This worked example concerns chemotaxis protein CheC from Acidovorax, the target, and a nanobody, the binder.

Target, CheC: MTAKLDAEQIDALSEIFNIGVGKAAAAMGRLMHDEVLLSVPHVSIFTVSEAAQQLGAAGSTMHGIRQPFRGVFNGDALLIFPGDKSLEIVRIVAGQSVPGEDLSAIEQDAMSELGNVMLSACLAALADLLGNEFELSPPRVDVGDSRTILGTRIQNHLVVFLHIRFELLSSQIEGFVVFVLNTTSLVALRAAVDRLLGRPVPAD
Starting binder: QVQLVESGGGLVRTGGSLRLSCAASGSNFSPSITKWYRQAPGLQREWIATILSRGSVVYASSVEGRFTGSRENEETVYLYLNNLEPEDTAVYYCEVFNTSDGEAYWGQGTQVTVSS

Predicted complex (target, then binder):
Amino acid sequence: MTAKLDAEQIDALSEIFNIGVGKAAAAMGRLMHDEVLLSVPHVSIFTVSEAAQQLGAAGSTMHGIRQPFRGVFNGDALLIFPGDKSLEIVRIVAGQSVPGEDLSAIEQDAMSELGNVMLSACLAALADLLGNEFELSPPRVDVGDSRTILGTRIQNHLVVFLHIRFELLSSQIEGFVVFVLNTTSLVALRAAVDRLLGRPVPAD
Amino acid sequence: QVQLVESGGGLVRTGGSLRLSCAASGSNFSPSITKWYRQAPGLQREWIATILSRGSVVYASSVEGRFTGSRENEETVYLYLNNLEPEDTAVYYCEVFNTSDGEAYWGQGTQVTVSS
Repeated sequence: MTAKLDAEQIDALSEIFNIGVGKAAAAMGRLMHDEVLLSVPHVSIFTVSEAAQQLGAAGSTMHGIRQPFRGVFNGDALLIFPGDKSLEIVRIVAGQSVPGEDLSAIEQDAMSELGNVMLSACLAALADLLGNEFELSPPRVDVGDSRTILGTRIQNHLVVFLHIRFELLSSQIEGFVVFVLNTTSLVALRAAVDRLLGRPVPAD
Repeated sequence: QVQLVESGGGLVRTGGSLRLSCAASGSNFSPSITKWYRQAPGLQREWIATILSRGSVVYASSVEGRFTGSRENEETVYLYLNNLEPEDTAVYYCEVFNTSDGEAYWGQGTQVTVSS
């Protein structure tokens, strides 16, 4: 293990992530006219392959809304849904009359809108807590298994993996909010968390 | 806060046309999704159209082909009502989701009356 967060840093980061996702969940609940339940947040340093295993069974098709972000640290923010729920999600967001065919443009717009609402709310909350701002790139919608959704990264590469599972109660739709940072962001992340904890920031 | 005003309603004969507008104002306004609803007397509110921020518009089957939604700018969307029928008589409302605060906002509605 070449990089670590200690238990207190993990707890603090988990709390920060939970606050950000909580704001995202409230925004999602309003947009989708549903109540959102959140699991316990998880912060891990995993290989990309290990992170993919956290998101679902091998071979399961998913929709991922990815937004790269940059700021005090860099990474990808993802909102992930089961593939068999995509039409239902689009109909909740955009309207019940959405047909099953010719879905691609409406699906892209609806999913992108959901990503903008959710991930922007989450990042804004994190920015406030960390005293910094993040620049969020336009969303991209990907379809595939968990490895595809996490991207074409080298599978043995280590990442900082933050994830939380959510459930939309009335719709019975489950998904994840995920943050993936490369380990080059770990120094900046630790410094930000240590500052919040009141710890001395390590010298170079 | 965000404030929404629907306008453009009125009395029109069967086959006529109207343009409704939904205009938003206020601080910290960054709209994402605008939805149009209508409510006839004694009936439940009915969703009729959704205008997404990137230009896609989805219509309820009851109005598809007759109604057209468009976004003029961040603050204003239109709903064009064509080939109106007496069954289209209702109060028309817009709902706007504001990304800046994560809240949904509603206007007070505009009356559309279609006479035989």

The structures, and every gain, loss or neutral result described here, are computational estimates and not laboratory measurements.

## Trial 1: position 35

If the binder was given K to L at position 35, it was predicted to bind the target far worse. K35 lies in the first complementarity-determining region (CDR1), where its side chain hydrogen-bonded to the backbone of the target's I92 and V93. Leucine cannot form hydrogen bonds through its side chain, which probably explains much of the loss. The model gave no reliable placement for the mutant, so its new contacts are unknown. The parent sequence stayed as it was.

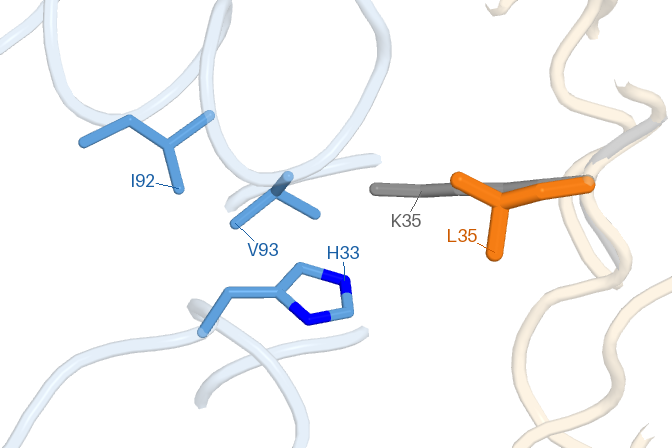
K to L at position 35, with the old side chain in gray, the new one in orange and the target's H33, I92 and V93 in blue. The close-ups each come from a single predicted structure, whose polar contacts are dashed; the discussion ignores those that don't recur across predictions.

## Trial 2: position 52

The L to I mutation at position 52 was predicted to be neutral for binding. This CDR2 residue packed against D109 and A110 on a target helix, and isoleucine did the same. The two side chains are alike in size and greasiness, which probably accounts for the result. A backbone hydrogen bond from the binder's S53 to the target's E113 disappeared, with no visible cost. The parent sequence was kept.

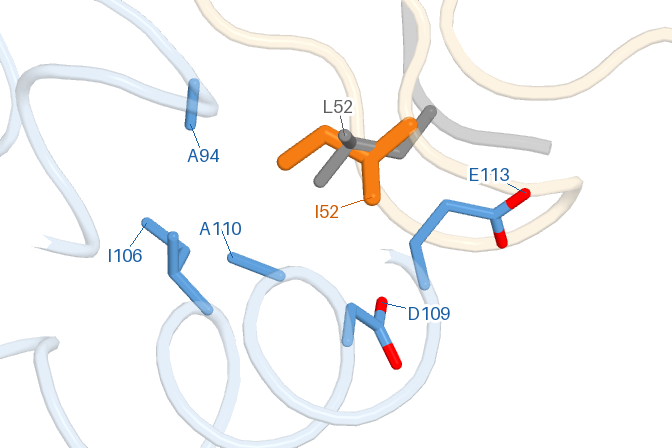
L to I at position 52, beside the target's A94, I106, D109, A110 and E113.

## Trial 3: position 52

The predicted effect on binding of L to F at position 52 was favorable. Where leucine had touched only D109 and A110, phenylalanine also reached V93, A94 and E113. Nearby, the binder's framework residue W47 began packing on A94 and hydrogen-bonding to its backbone. The larger aromatic ring probably helped by covering more of the target's surface. This mutant became the new parent sequence, so F52 was carried forward.

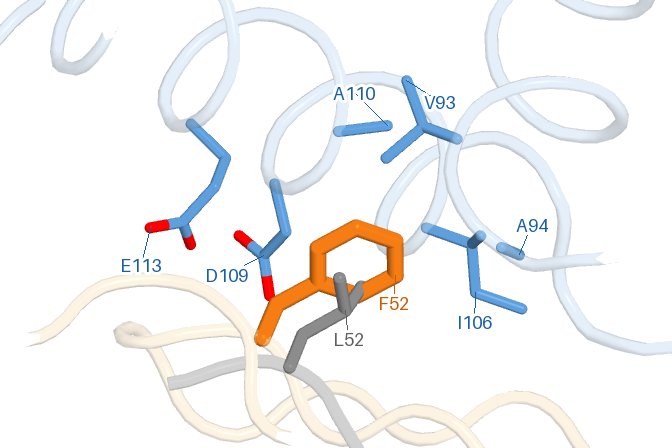
L to F at position 52, beside the target's V93, A94, I106, D109, A110 and E113.

## Trial 4: position 33

In silico, I to N at position 33 was expected to leave affinity for the target about the same. I33, in CDR1, packed on the target's L31 and E113, while its backbone hydrogen-bonded to E113. Asparagine lost the packing but kept the backbone bond. The isoleucine side chain was therefore probably contributing little here. The parent sequence kept I33.

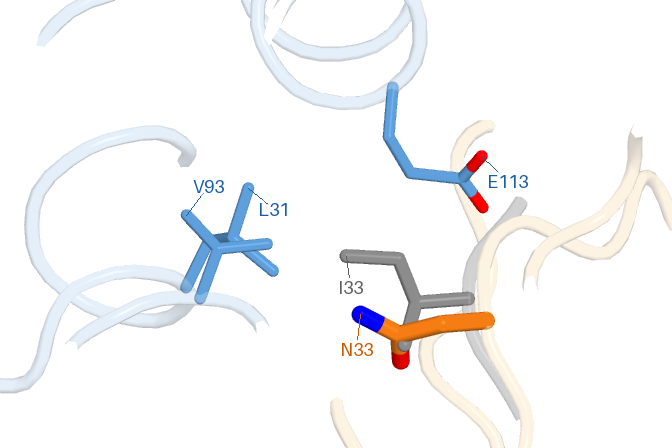
I to N at position 33, beside the target's L31, V93 and E113.

## Trial 5: positions 50 and 52

With T to V at position 50 and F to Y at position 52, both in CDR2, the predicted affinity moved sharply downward. In the parent sequence, T50 packed on the target's A94 and its side chain hydrogen-bonded to that residue's backbone, while F52 packed on V93, A94, D109, A110 and E113. Valine cannot replace the threonine's hydrogen bond, a plausible source of harm. Still, the mutant had no trustworthy modelled position, and the pair cannot be separated here. The parent sequence was unchanged.

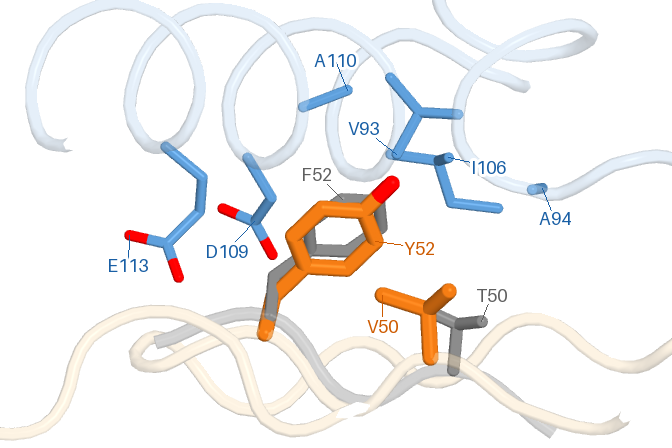
T to V at position 50 and F to Y at position 52, beside the target's V93, A94, I106, D109, A110 and E113.

## Trial 6: positions 56, 59 and 97

Three mutations within the binding region, S to N at position 56, Y to W at position 59 and F to G at position 97, together strongly disfavored binding in the prediction. S56, in CDR2, packed on the target's I106 and D109 and hydrogen-bonded to D109 through both backbone and side chain. Y59 made only slight contact with S97 and P99. F97, in CDR3, packed on A27, R30, L31 and V117. Glycine has no side chain to fill that last space, which may have hurt, but the blame cannot be divided among the three. The mutant's placement was too uncertain to read, and the parent sequence stayed.

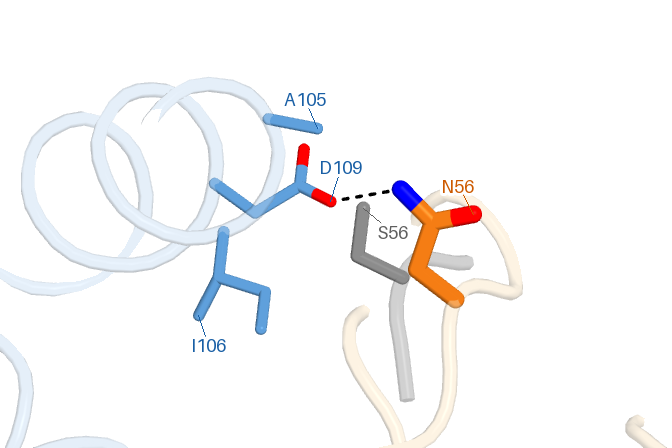
S to N at position 56, beside the target's A105, I106 and D109.

## Trial 7: positions 52, 54 and 101

If the binder was given F to Y at position 52, R to Y at position 54 and D to P at position 101, it was predicted to bind the target worse. Y52 touched the same five target residues as F52. R54 had packed on D109 and hydrogen-bonded to S112; Y54 packed on D109, S112, E113 and P139. In CDR3, D101 had only grazed R30, whereas P101 made a backbone hydrogen bond to it. The clearest loss was the salt bridge between the binder's E103 and the target's R30, and losing that charge pairing may have contributed. The parent sequence was retained.

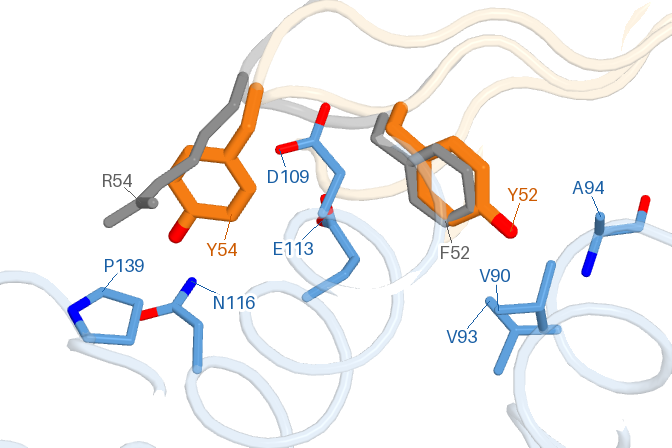
F to Y at position 52 and R to Y at position 54, beside the target's V90, V93, A94, D109, E113, N116 and P139.

## Trial 8: positions 53 and 54

The paired mutations S to F at position 53 and R to N at position 54 were predicted to be neutral for binding. S53 had hydrogen-bonded to the target's E113 through backbone and side chain; F53 kept only the backbone bond. R54 exchanged its packing on D109 and its bond to S112 for an asparagine hydrogen bond to D109. Small contacts also vanished at S32, F52 and S56. Since N54 is still polar, its new bond may have offset some of the losses. The parent sequence did not change.

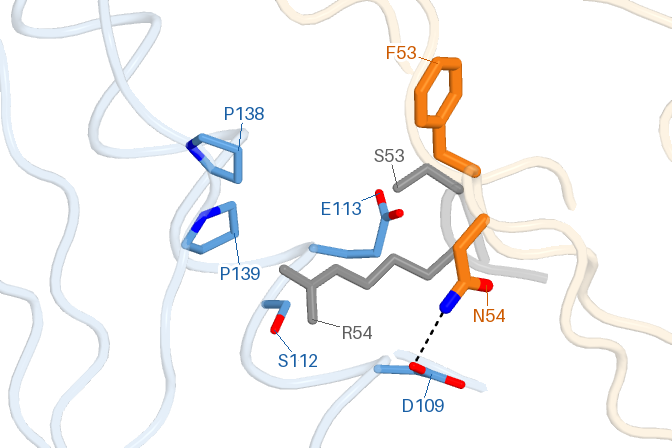
S to F at position 53 and R to N at position 54, beside the target's D109, S112, E113, P138 and P139.

## Trial 9: position 54

The predicted effect on binding of R to K at position 54 was null. Lysine kept the positive charge but made only faint contact with the target's D109, and the hydrogen bond to S112 was gone. The same small contacts at S32, F52 and S56 were lost as in the previous mutant. The arginine's particular contacts were probably worth little. R54 remained in the parent sequence.

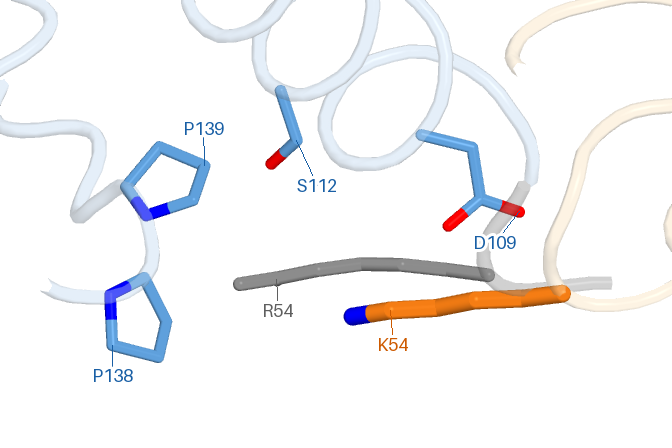
R to K at position 54, beside the target's D109, S112, P138 and P139.

## Trial 10: position 52

In silico, F to Y at position 52, now tested alone, was expected to lower affinity for the target by a large margin. Tyrosine differs from phenylalanine by a single hydroxyl group, and that polar addition may suit this packed spot poorly. The modelled placement was again unreliable, so the contacts cannot confirm it. The mutation alone was enough for a large predicted loss, although the triple mutant containing it had fared less badly, a difference the contacts do not explain. F52 was kept in the parent sequence.

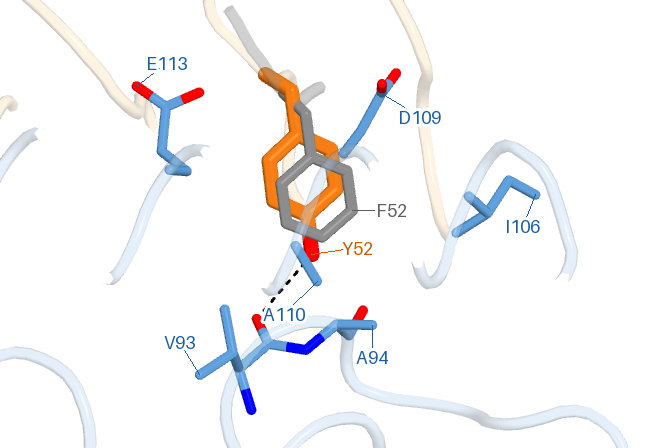
F to Y at position 52, beside the target's V93, A94, I106, D109, A110 and E113.

## Trial 11: positions 33 and 54

With I to L at position 33 and R to W at position 54, the predicted affinity hardly moved. L33 reproduced the contacts of I33 with the target's L31 and E113, as expected for a side chain of similar size and character. W54 left D109 and S112's hydrogen bond behind, packing instead on S112, E113, N116 and P139. Elsewhere, W47 gained V98 and F52 gained I106, but F52 lost V93, F97 lost V117, and the binder's E64 came near the target's D102, another negative charge. The parent sequence stood.

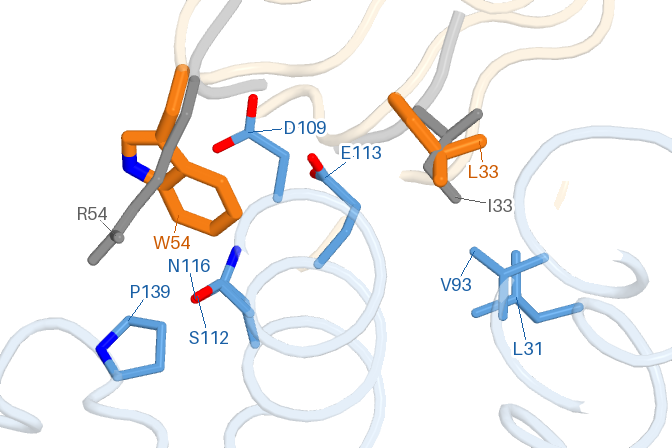
I to L at position 33 and R to W at position 54, beside the target's L31, V93, D109, S112, E113, N116 and P139.

## Trial 12: positions 33 and 102

Two mutations within the binding region, I to F at position 33 and G to Y at position 102, together favored binding to the target in the prediction. F33 kept its backbone bond to E113 and the packing on L31 and E113, adding V93 and L114. In CDR3, G102 had offered only a backbone hydrogen bond to R30. Y102 kept it, packed on A27 and A121, and hydrogen-bonded to S120 and to the backbone of S120 and A121. Both new aromatic side chains covered more of the target, a likely reason for the gain, though their shares are unknown. F33 and Y102 joined the parent sequence.

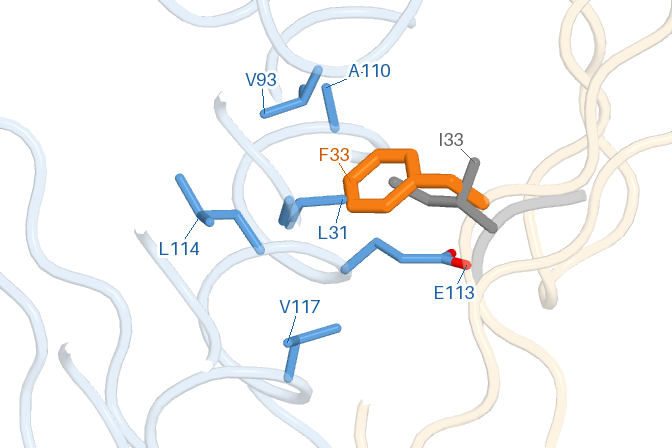
I to F at position 33, beside the target's L31, V93, A110, E113, L114 and V117.

## Trial 13: positions 56 and 102

If the binder was given S to G at position 56 and Y to G at position 102, it was predicted to bind the target far worse. G56 lost the serine's hydrogen bond to D109. G102 kept the backbone bond to R30 but lost every contact with A27, S120 and A121. Glycine has no side chain to replace either set of contacts, which probably explains the drop, but the two losses were not tested separately. The parent sequence kept S56 and Y102.

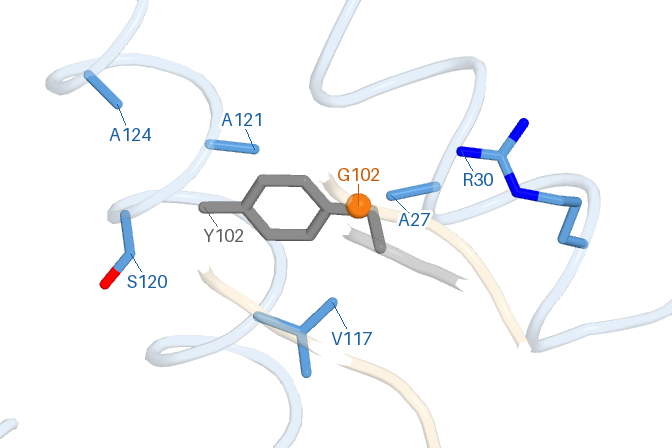
Y to G at position 102, beside the target's A27, R30, V117, S120, A121 and A124.

## Trial 14: positions 32, 54 and 99

The combined mutations S to A at position 32, R to I at position 54 and T to S at position 99 were predicted to help binding. A32 lost a hydrogen bond to the target's E113 but still packed on it. I54 replaced a salt bridge with D109 by packing on the same residue. S99, in CDR3, packed on V117 just as T99 had. On paper the interface lost polar contacts, so the contacts do not explain the gain, and no single mutation can be credited. All three were carried into the parent sequence.

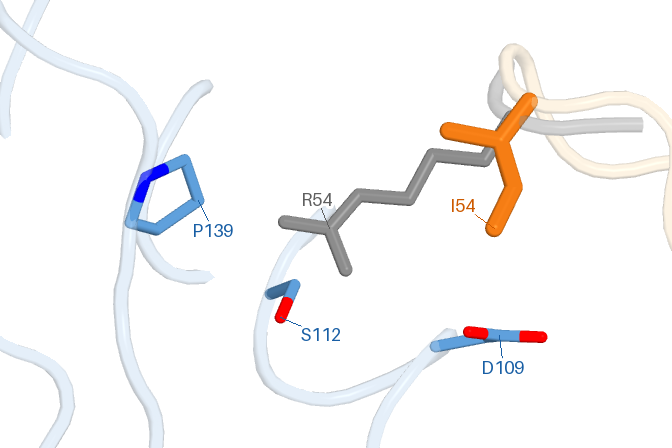
R to I at position 54, beside the target's D109, S112 and P139.

## Trial 15: positions 53, 57 and 100

For S to T at position 53, V to I at position 57 and S to G at position 100, the predicted effect on binding was null. T53 kept both hydrogen bonds to the target's E113, as its own hydroxyl would allow. I57 merely brushed I106, where V57 had made no lasting contact, and position 100 touched nothing before or after. With the contacts nearly intact, little change is unsurprising. The parent sequence was left alone.

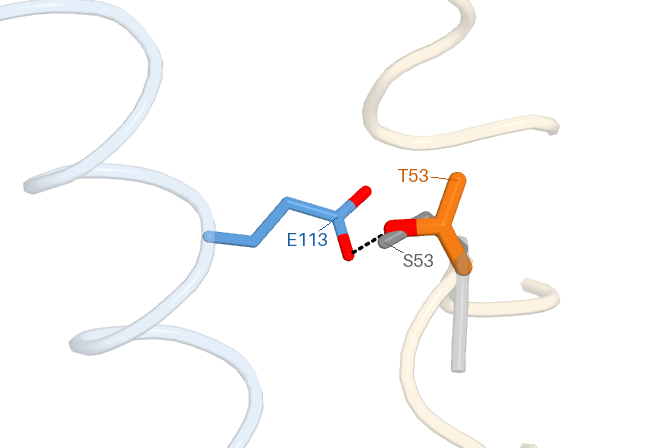
S to T at position 53, beside the target's E113.

## Trial 16: position 33

In silico, F to Y at position 33 was expected to lower affinity for the target by a large margin. F33 had packed on L31, V93, A110, E113 and L114, with a backbone hydrogen bond to E113. Y33 touched only L31, and K35 lost its packing on A94. The added hydroxyl was probably unwelcome among these largely nonpolar neighbors. F33 stayed in the parent sequence.

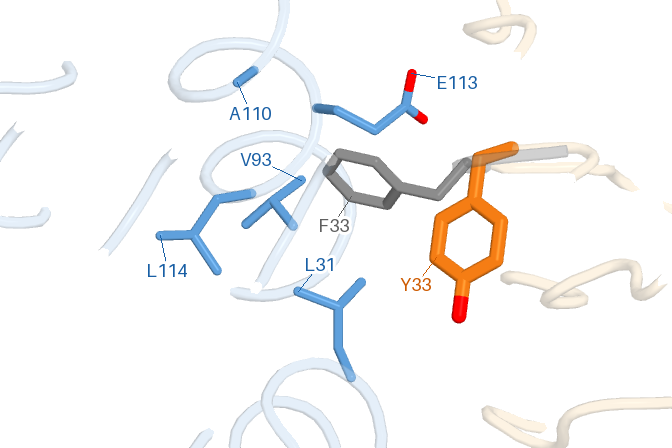
F to Y at position 33, beside the target's L31, V93, A110, E113 and L114.

## Trial 17: positions 54 and 103

With I to R at position 54 and E to K at position 103, the predicted affinity moved downward. R54 actually gained contacts: a salt bridge with D109, packing on S112 and a hydrogen bond to it. E103 had lightly touched the target's R30, and K103 did not. Placing a positive charge near R30 may have been unfavorable, but the mutations were not separated. The parent sequence kept I54 and E103.

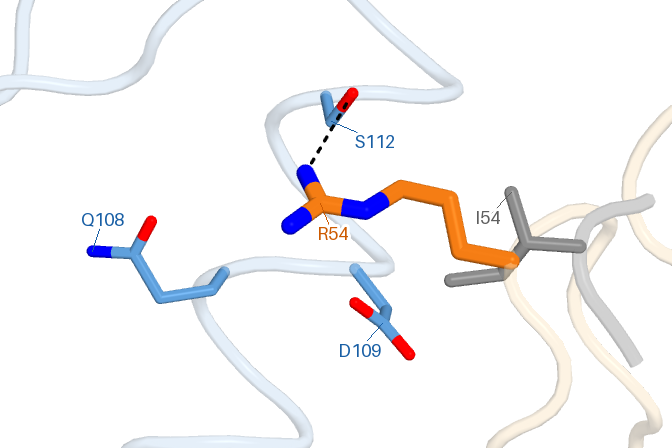
I to R at position 54, beside the target's Q108, D109 and S112.

## Trial 18: position 28

The mutation N to D at position 28, in CDR1, was predicted to have a neutral influence on binding to the target. Neither side chain made a lasting contact with the target, so the added negative charge probably had little nearby to act on. The parent sequence remained unchanged.

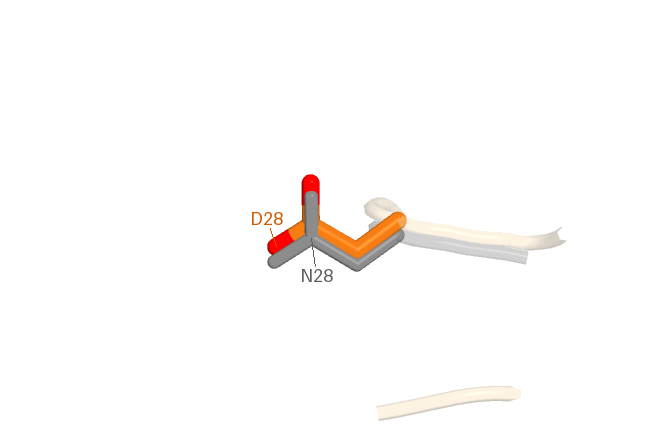
N to D at position 28, with no target residue close enough to be drawn.

## The final design

The best design was therefore the mutant from trial 14, predicted to bind far better than the starting binder. It carries A32, F33, F52, I54, S99 and Y102.

Final binder: QVQLVESGGGLVRTGGSLRLSCAASGSNFSPAFTKWYRQAPGLQREWIATIFSIGSVVYASSVEGRFTGSRENEETVYLYLNNLEPEDTAVYYCEVFNSSDYEAYWGQGTQVTVSS

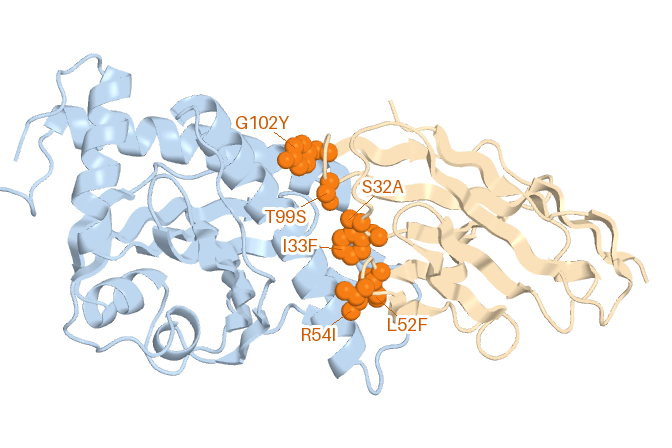
The whole final complex, with the target in pale blue, the binder in pale orange, and the side chains changed from the start, at positions 32, 33, 52, 54, 99 and 102, as orange spheres.

## What this target wants from a binder

The predictions favor aromatic, nonpolar side chains at positions 33 and 52, against the target's helices around V93, A110 and E113. Phenylalanine at 52 helped on its own; at 33 its gain was shared with Y102. Tyrosine, tested alone, was predicted to be far worse at either position, so a hydroxyl there is best avoided.

Position 35 favors lysine, whose side chain bonds to the target's backbone; leucine looked very costly. T50 makes a similar bond to A94 and is sensible to keep, though valine was only tried alongside Y52.

In CDR3, a large side chain at 102 that can both pack and hydrogen-bond near A27 and A121 looks useful, and F97 fills space by R30, L31 and V117. Evidence for both comes from combined mutations, as does the case for keeping S56 beside D109.

Position 54 tolerated lysine alone, and asparagine or tryptophan in pairs. Isoleucine arrived with a gain, but its own share is unknown. Position 53 accepted threonine, and even phenylalanine, in neutral combinations that kept the backbone bond to E113. Changes at 28 and 100, which lack lasting contact, offered no predicted benefit.